# A minibinder on the helical face of a bacterial GTP pyrophosphokinase

Let's begin with the surface our binder covers. It belongs to a bacterial GTP pyrophosphokinase and is formed mostly by helices, with leucine, isoleucine, methionine and alanine side chains lying beside a tryptophan and several polar and acidic residues.

Here is the target: MNFADTSSGPDWATLLEKAILLATQAHQGQRQKDGSPYILHPLHLMAQLDGTDAQLVAVLHDVVEDTAITMTDLVDLGLPDAVIAALQLLTHDEAMPYEAYIRQIADNPLARRVKLADLTHNMDIRRLPAVTAKDMARLQKYHQAWQFLQNAEY

And here is our starting minibinder, 69 residues long: SDKFFERVDELGVDLADIPLEDAKKVIRILAKVYLEKDMPGKYTEEEKQEIIDEGIERVEKKHEEKLNQ

Here is the predicted structure of the unmutated complex.
């Protein structure tokens, strides 16, 4: 008998622990703008969200975009299909215009919830060592995306 | 239980290195998943709360110890 035949779900605690370990290793050496370890951002998002699916997406959301880990590696970790689908949407291909990227996220409730948390954290200017003109331009972009995603539930 | 805390120790991140309020939430999330999804029906609500409270206490202690280094 394999796992698909048992009607039991995944071992959620083990899967979340594997995801945290993988993200920690993949982001090793990466820093946030204030010099702190980059992994603190995914862990912060995880801490803000309810539901294990959202927590898995949050902790892994930048792993493909910012590290050598591939979506195939995440499939091999045993993540549920809904988590994989949300992670695919959250991984921004720079060839795609940012507005189109955000629009795709709006159609997936799981990706939308995580992206709203991500935008909220990115818009917290208290995390910046200084607020430059470039930071202000990014804030405007993030706020527009946040407004769009917030209103998509109407 | 001691098994839950052993798993927390194997996470690959020192919870004392993240802000205390985030570390507490991470412990609550991990405990909730362990107790409710992986161990359903095995603990009373009072026992579950005791495990969560111990996890919070351990995180607070680790943060205090790090401040004293």
């Amino acid at each position: 008998m394999n796992f698909a035949d048992t009607s039991s779900g995944p071992d959620w605690a083990t899967l979340l622990e594997k995801a945290i370990l993988l993200a920690t290793q993949a982001h090793q050496g990466q820093r946030q703008k204030d010099g702190s370890p980059y992994i603190l951002h995914p862990l912060h998002l995880m801490a803000q969200l309810d539901g294990t699916d959202a927590q898995l997406v949050a902790v892994l959301h930048d792993v493909v975009e910012d590290t050598a880990i591939t979506m195939t590696d995440l499939v091999d970790l045993g993540l549920p299909d809904a988590v994989i689908a949300a992670l695919q949407l959250l991984t921004h291909d720079e060839a795609m215009p940012y507005e189109a990227y955000i629009r795709q996220i709006a159609d997936n409730p799981l990706a939308r919830r995580v992206k709203l948390a991500d935008l909220t954290h990115n818009m917290d200017i208290r995390r910046l060592p200084a607020v430059t003109a470039k930071d202000m331009a990014r804030l405007q972009k993030y706020h527009q995306a946040w407004q769009f995603l917030q209103n998509a539930e109407y | 239980s001691d098994k839950f805390f052993e798993r927390v120790d194997e996470l690959g991140v020192d919870l004392a290195d993240i802000p205390l309020e985030d570390a507490k939430k991470v412990i609550r999330i991990l405990a909730k998943v362990y107790l409710e999804k992986d161990m359903p029906g095995k603990y009373t609500e009072e026992e579950k709360q005791e495990i969560i409270d111990e996890g919070i206490e351990r995180v607070e202690k680790k943060h205090e110890e790090k401040l004293n280094q």

Nothing here is measured in a lab: the structures and the effect of every edit are computed predictions. A script picks the edits, and each mutant is built on the running best and compared with it.

## The hydrophobic patches

We start with Leu11Ile/Glu50Lys. Leu11, in the binder's first helix, rests against target Glu17 and Ile20, while Glu50, in its third helix, has no lasting contact. With this pair, predicted binding weakens. The mutant has no reliable placement, so there are no new contacts to read. Isoleucine branches closer to the backbone and may fit less well, but we can't separate the edits.

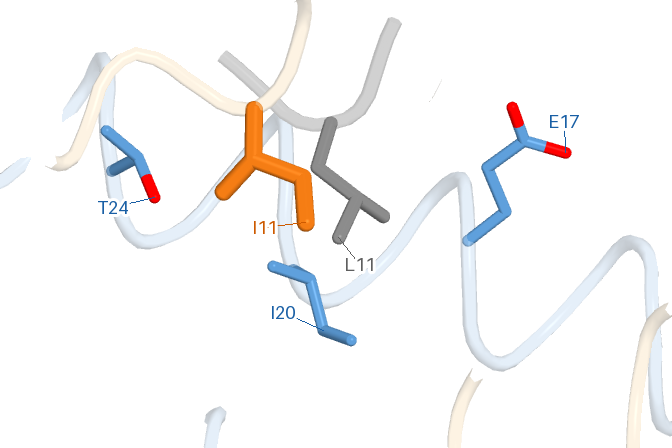
Binder Leu11Ile beside target Glu17, Ile20 and Thr24, with the old side chain gray, the new one orange and target residues blue. In every panel, a dashed line is a polar contact in that particular model; the discussion ignores those that don't recur across predictions.

Next is Ile29Gln, in the binder's second helix, where isoleucine lies against target Met46, Ala47 and Gln55. Carrying this edit, the design is probably a weaker binder than the running best. Its position is uncertain; plausibly, a polar amide is a poor partner for methionine and alanine.

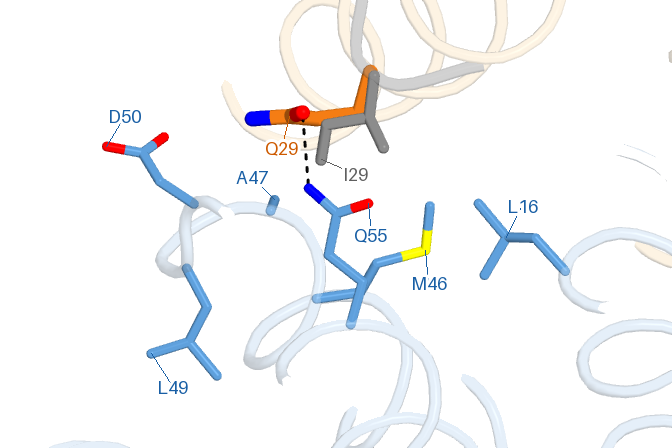
Binder Ile29Gln, with target residues including Met46, Ala47 and Gln55.

Leu11Trp/Asp22Asn changes the leucine on target Glu17 and Ile20, plus a second-helix aspartate that hydrogen-bonds to target His44. The combination is predicted to be unfavorable for binding. No dependable complex emerges, and either tryptophan's bulk or the lost negative charge could be responsible.

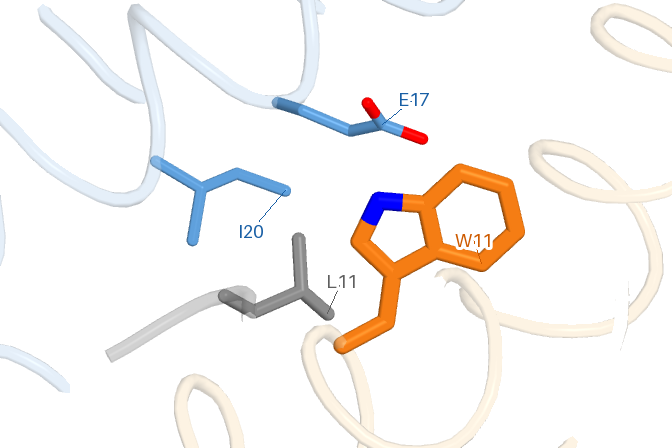
Binder Leu11Trp, overlaid on the earlier pose, near target Glu17 and Ile20.

## Around the target's Asp11 and Glu17

Now take Arg7Lys. This first-helix arginine forms salt bridges with target Asp11 and Glu17 and a hydrogen bond to Thr14. Arg7Lys, compared with the running best, is predicted to reduce affinity for the target. We can't trust the new geometry, but positive charge alone seems insufficient. Arginine reaches farther than lysine and can engage more partners at once.

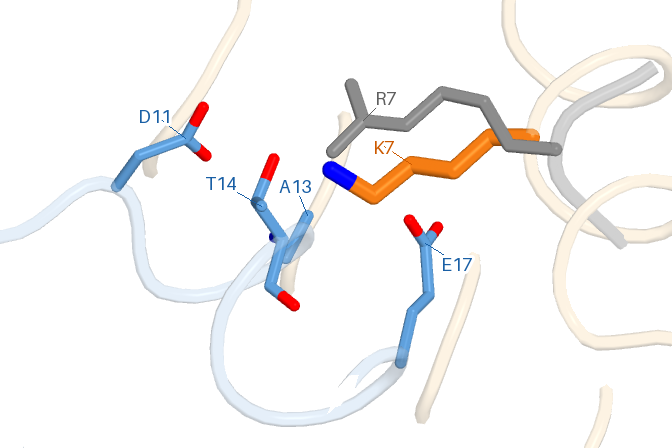
Binder Arg7Lys, overlaid on the earlier pose, with target Asp11, Ala13, Thr14 and Glu17.

Arg7Lys/Ile29Thr replaces that same salt-bridging arginine along with the isoleucine on target Met46, Ala47 and Gln55. Due to these edits, the modelled interaction is undermined. Placement is again unclear. Since Arg7Lys is unfavorable alone, we can't tell what the smaller, more polar threonine contributes.

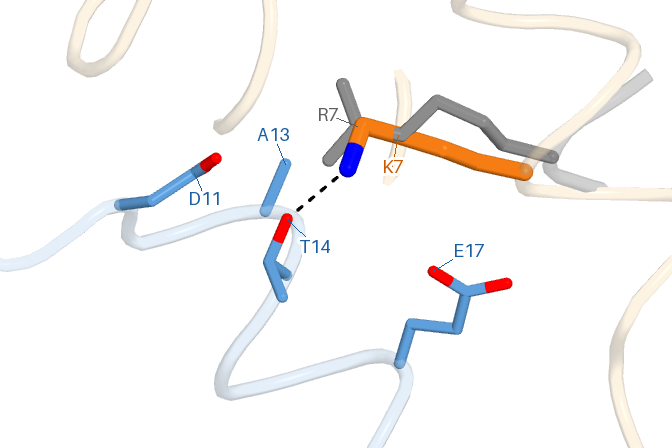
Binder Arg7Lys beside target Asp11, Ala13, Thr14 and Glu17.

Arg7Thr/Asp38Asn swaps the arginine and a second-helix aspartate. Binder Asp38 hydrogen-bonds to the backbone of target Trp12 and Ala13, while sitting near the similarly charged target Asp11. Our model estimates that these edits diminish binding. It offers no convincing arrangement. Threonine is probably too short to stand in for arginine, which could mask any relief of charge repulsion.

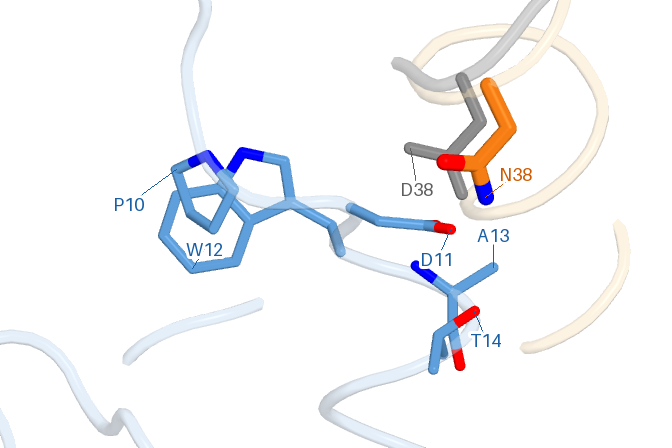
Binder Asp38Asn, overlaid on the earlier pose, with target Pro10 through Thr14.

Still working from the starting design, we come to Glu10Lys, at a first-helix glutamate with no consistent target partner. With Glu10Lys, predicted binding improves greatly, and this mutant becomes the running best. The lysine only grazes target Leu21, so direct contact doesn't explain the gain. Perhaps reversing the charge suits a surface bearing Asp11 and Glu17.

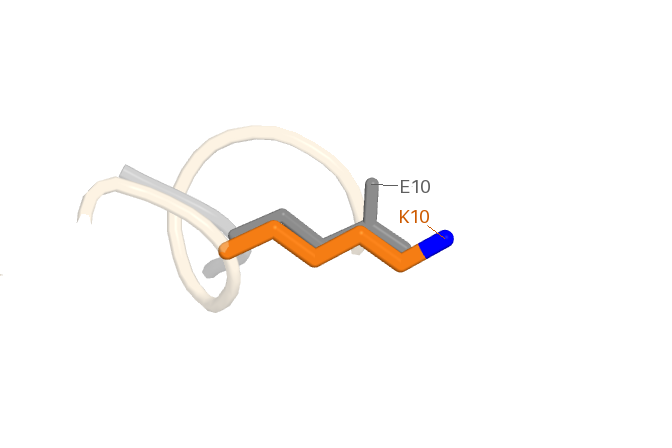
Binder Glu10Lys, with no target residue near enough to draw.

## The polar contacts at either side

In this running best, binder Arg7 pairs with target Glu17, while binder Asp22 hydrogen-bonds to target His44 and Gln48 and touches Ala47. Arg7Leu/Asp22His changes both. Carrying these edits, the design is probably a far weaker binder than the running best. It cannot be placed reliably, perhaps because two polar attachments are disturbed together.

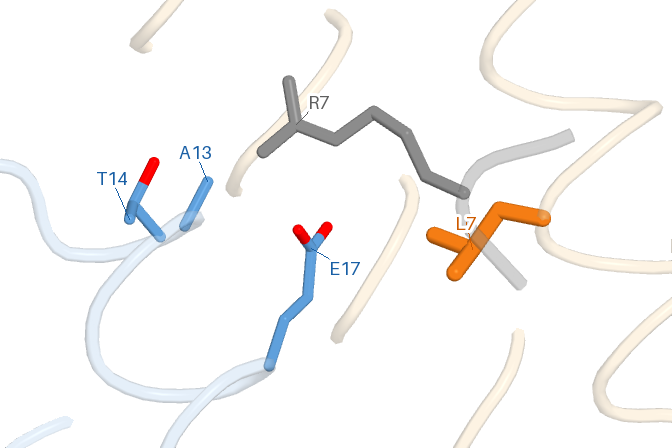
Binder Arg7Leu, overlaid on the earlier pose, near target Ala13, Thr14 and Glu17.

Arg7Leu/Val26Ile again replaces the partner of target Glu17, now with an edit to a second-helix valine that brushes target Leu43, Met46 and Ala47. This pair is predicted to be unfavorable for binding. Binder Leu7 meets target Ala13 and Glu17, Ile26 meets target Leu43, and Asp38 picks up packing against target Trp12. The added packing apparently fails to repay the missing salt bridge, though neither edit is isolated.

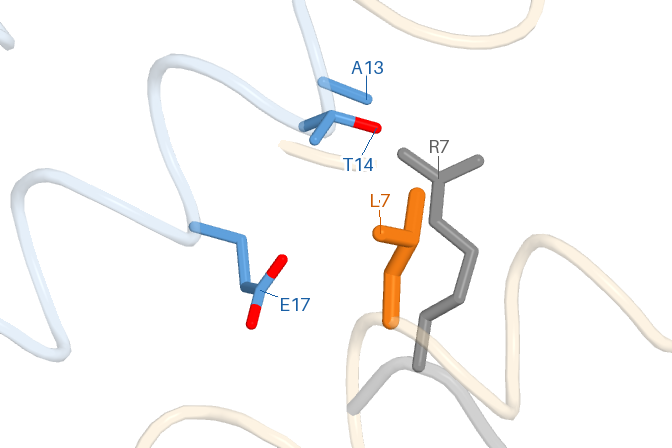
Binder Arg7Leu with target Ala13, Thr14 and Glu17.

Arg7Tyr/Asp17Ser changes that arginine and a first-helix aspartate that skims target Leu40. Compared with the running best, it is predicted to reduce affinity sharply. The complex is too uncertain to interpret. Tyrosine cannot supply a positive charge for target Glu17, but the serine may matter too.

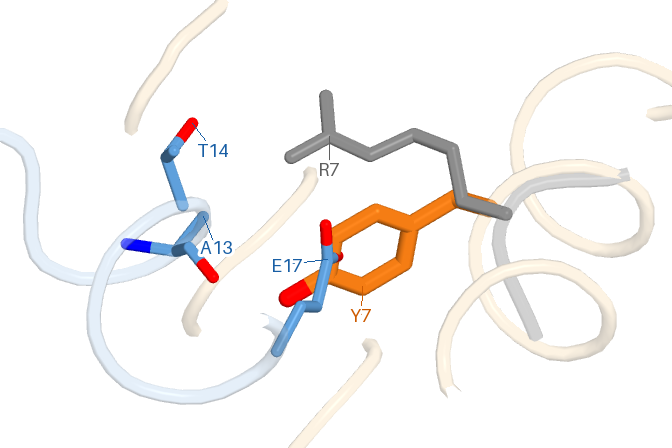
Binder Arg7Tyr, overlaid on the earlier pose, beside target Ala13, Thr14 and Glu17.

Asp22Glu lengthens the binder's partner for target His44 and Gln48 by one carbon. Due to this edit, the modelled interaction is severely undermined. No trustworthy placement remains. The charge is unchanged, so side-chain length probably matters in this arrangement.

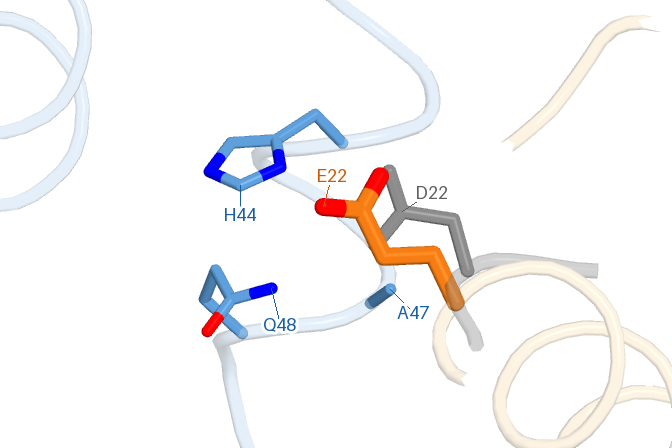
Binder Asp22Glu with target His44, Ala47 and Gln48.

## Along the helix from the target's Trp12 to Thr24

Lys3Glu/Asp14Val changes two residues in the binder's first helix, neither in regular contact with the target. Our model estimates that the pair boosts binding, so both edits join Glu10Lys in the running best. Binder Glu3 still has no lasting partner, but Val14 settles against target Leu21 and Thr24. That nonpolar contact is a plausible cause, although the edits are only tested together.

The binder also shifts. Its Arg7 gains packing with target Thr14, Leu11 with target Leu21, and Pro19 with target Leu40. Meanwhile its Val13 leaves target Leu43, and Asp22 lets go of target His44.

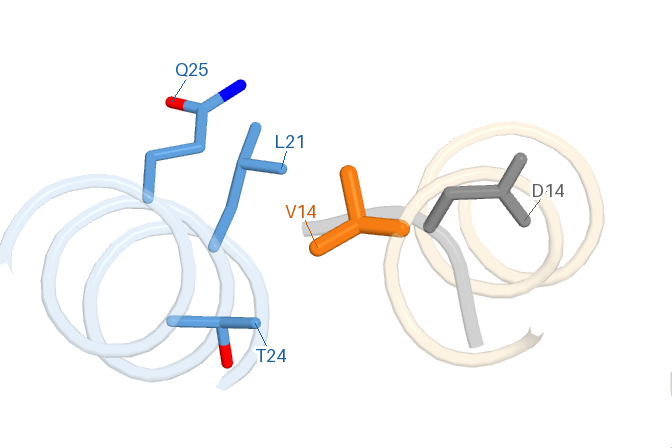
Binder Asp14Val near target Leu21, Thr24 and Gln25, with the old binder overlaid on the new pose.

Val33Ala trims a second-helix side chain nestled against target Trp12, Ala13 and Leu16. With Val33Ala, predicted binding weakens greatly. Alanine reaches only Ala13; binder Val26 also loses target Met46, and binder Leu30 loses target Ala13 and Leu16. Valine's two methyl groups seem to help seat the neighboring stretch of helix.

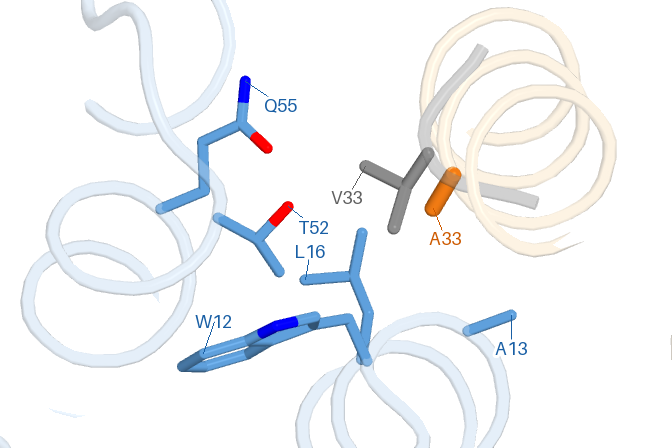
Binder Val33Ala, with target residues including Trp12, Ala13 and Leu16.

Consider Arg7Met. The arginine now makes a salt bridge to target Asp11, hydrogen-bonds to Thr14 and leans on Glu17. Carrying methionine, the design is probably a much weaker binder than the running best. It adopts a different pose, with Met7 against target Glu17, Ile20 and Leu21. A long, uncharged chain apparently can't substitute for arginine's polar tip.

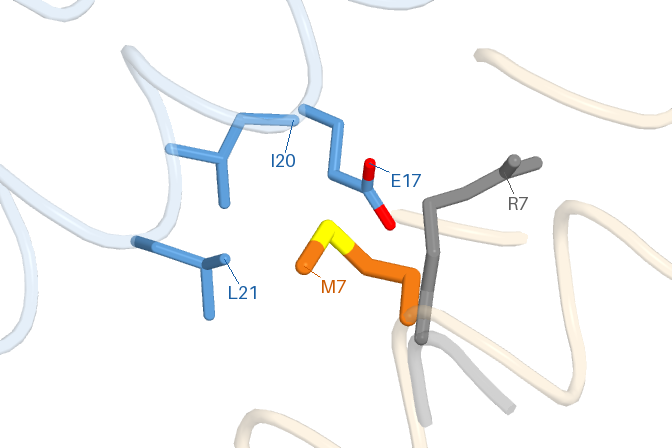
Binder Arg7Met near target Glu17, Ile20 and Leu21, with the old binder overlaid on the new pose.

Asp38Leu replaces the binder aspartate that sits near the negative target Asp11 and hydrogen-bonds to the backbone of Trp12 and Ala13. The edit is predicted to be strongly unfavorable for binding. Leucine touches target Ala13, and the binder slides, gaining contacts with target Thr24, Gln28 and Pro37. Its Arg7 loses target Thr14, and its Leu11 loses target Glu17. Those backbone hydrogen bonds likely outweigh the cost of neighboring negative charges.

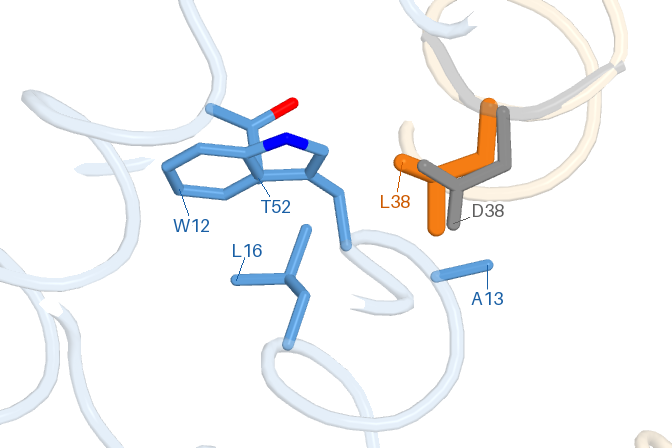
Binder Asp38Leu near target Trp12, Ala13, Leu16 and Thr52, with the old binder overlaid on the new pose.

Leu11Ile now comes alone, with the leucine lying across target Glu17, Ile20 and Leu21. Compared with the running best, it is predicted to reduce affinity greatly. Isoleucine keeps Ile20 and Leu21 but loses Glu17. Binder Lys10 gains a salt bridge to that glutamate, while binder Val33 loses target Ala13. These side chains are isomers, so shape is the likely explanation.

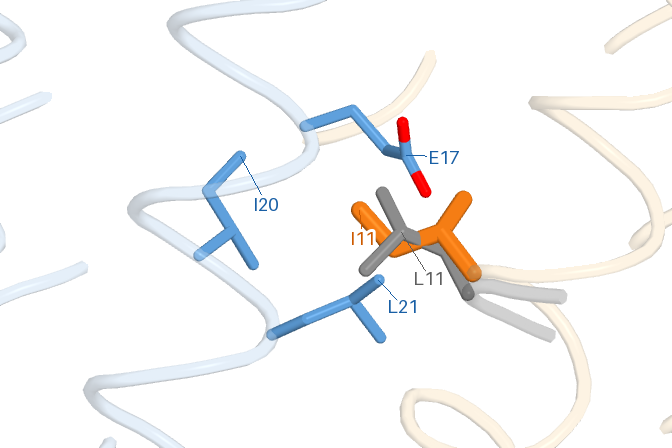
Binder Leu11Ile with target Glu17, Ile20 and Leu21.

## The whole interface

The best design overall carries Lys3Glu/Glu10Lys/Asp14Val. Its interface is modelled with confidence, and it is predicted to bind far better than the start.

Here is its sequence: SDEFFERVDKLGVVLADIPLEDAKKVIRILAKVYLEKDMPGKYTEEEKQEIIDEGIERVEKKHEEKLNQ

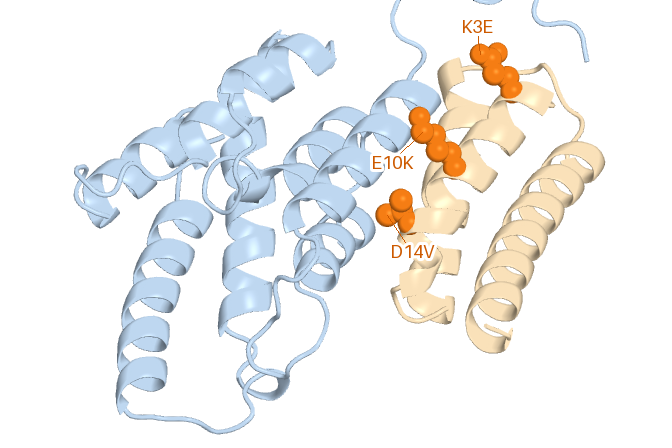
The final complex, with the target pale blue, the binder pale orange and the side chains changed by Lys3Glu/Glu10Lys/Asp14Val as orange spheres.

So what does this target want? The predictions favor two polar anchors on the binder: arginine at 7, facing target Asp11, Thr14 and Glu17, and aspartate at 38, accepting hydrogen bonds from the target's backbone. They favor closely fitted nonpolar side chains too: leucine at 11 against target Ile20 and Leu21, isoleucine at 29 against target Met46 and Ala47, and valine at 33 against target Trp12, Ala13 and Leu16.

At the binder's edge, they prefer lysine to glutamate at 10, and favor valine at 14, tested only with glutamate at 3. They argue against replacing the anchors, making 29 polar or shrinking 33. Even conservative swaps deserve caution: Arg7Lys, Leu11Ile and, in the earlier pose, Asp22Glu each weaken predicted binding.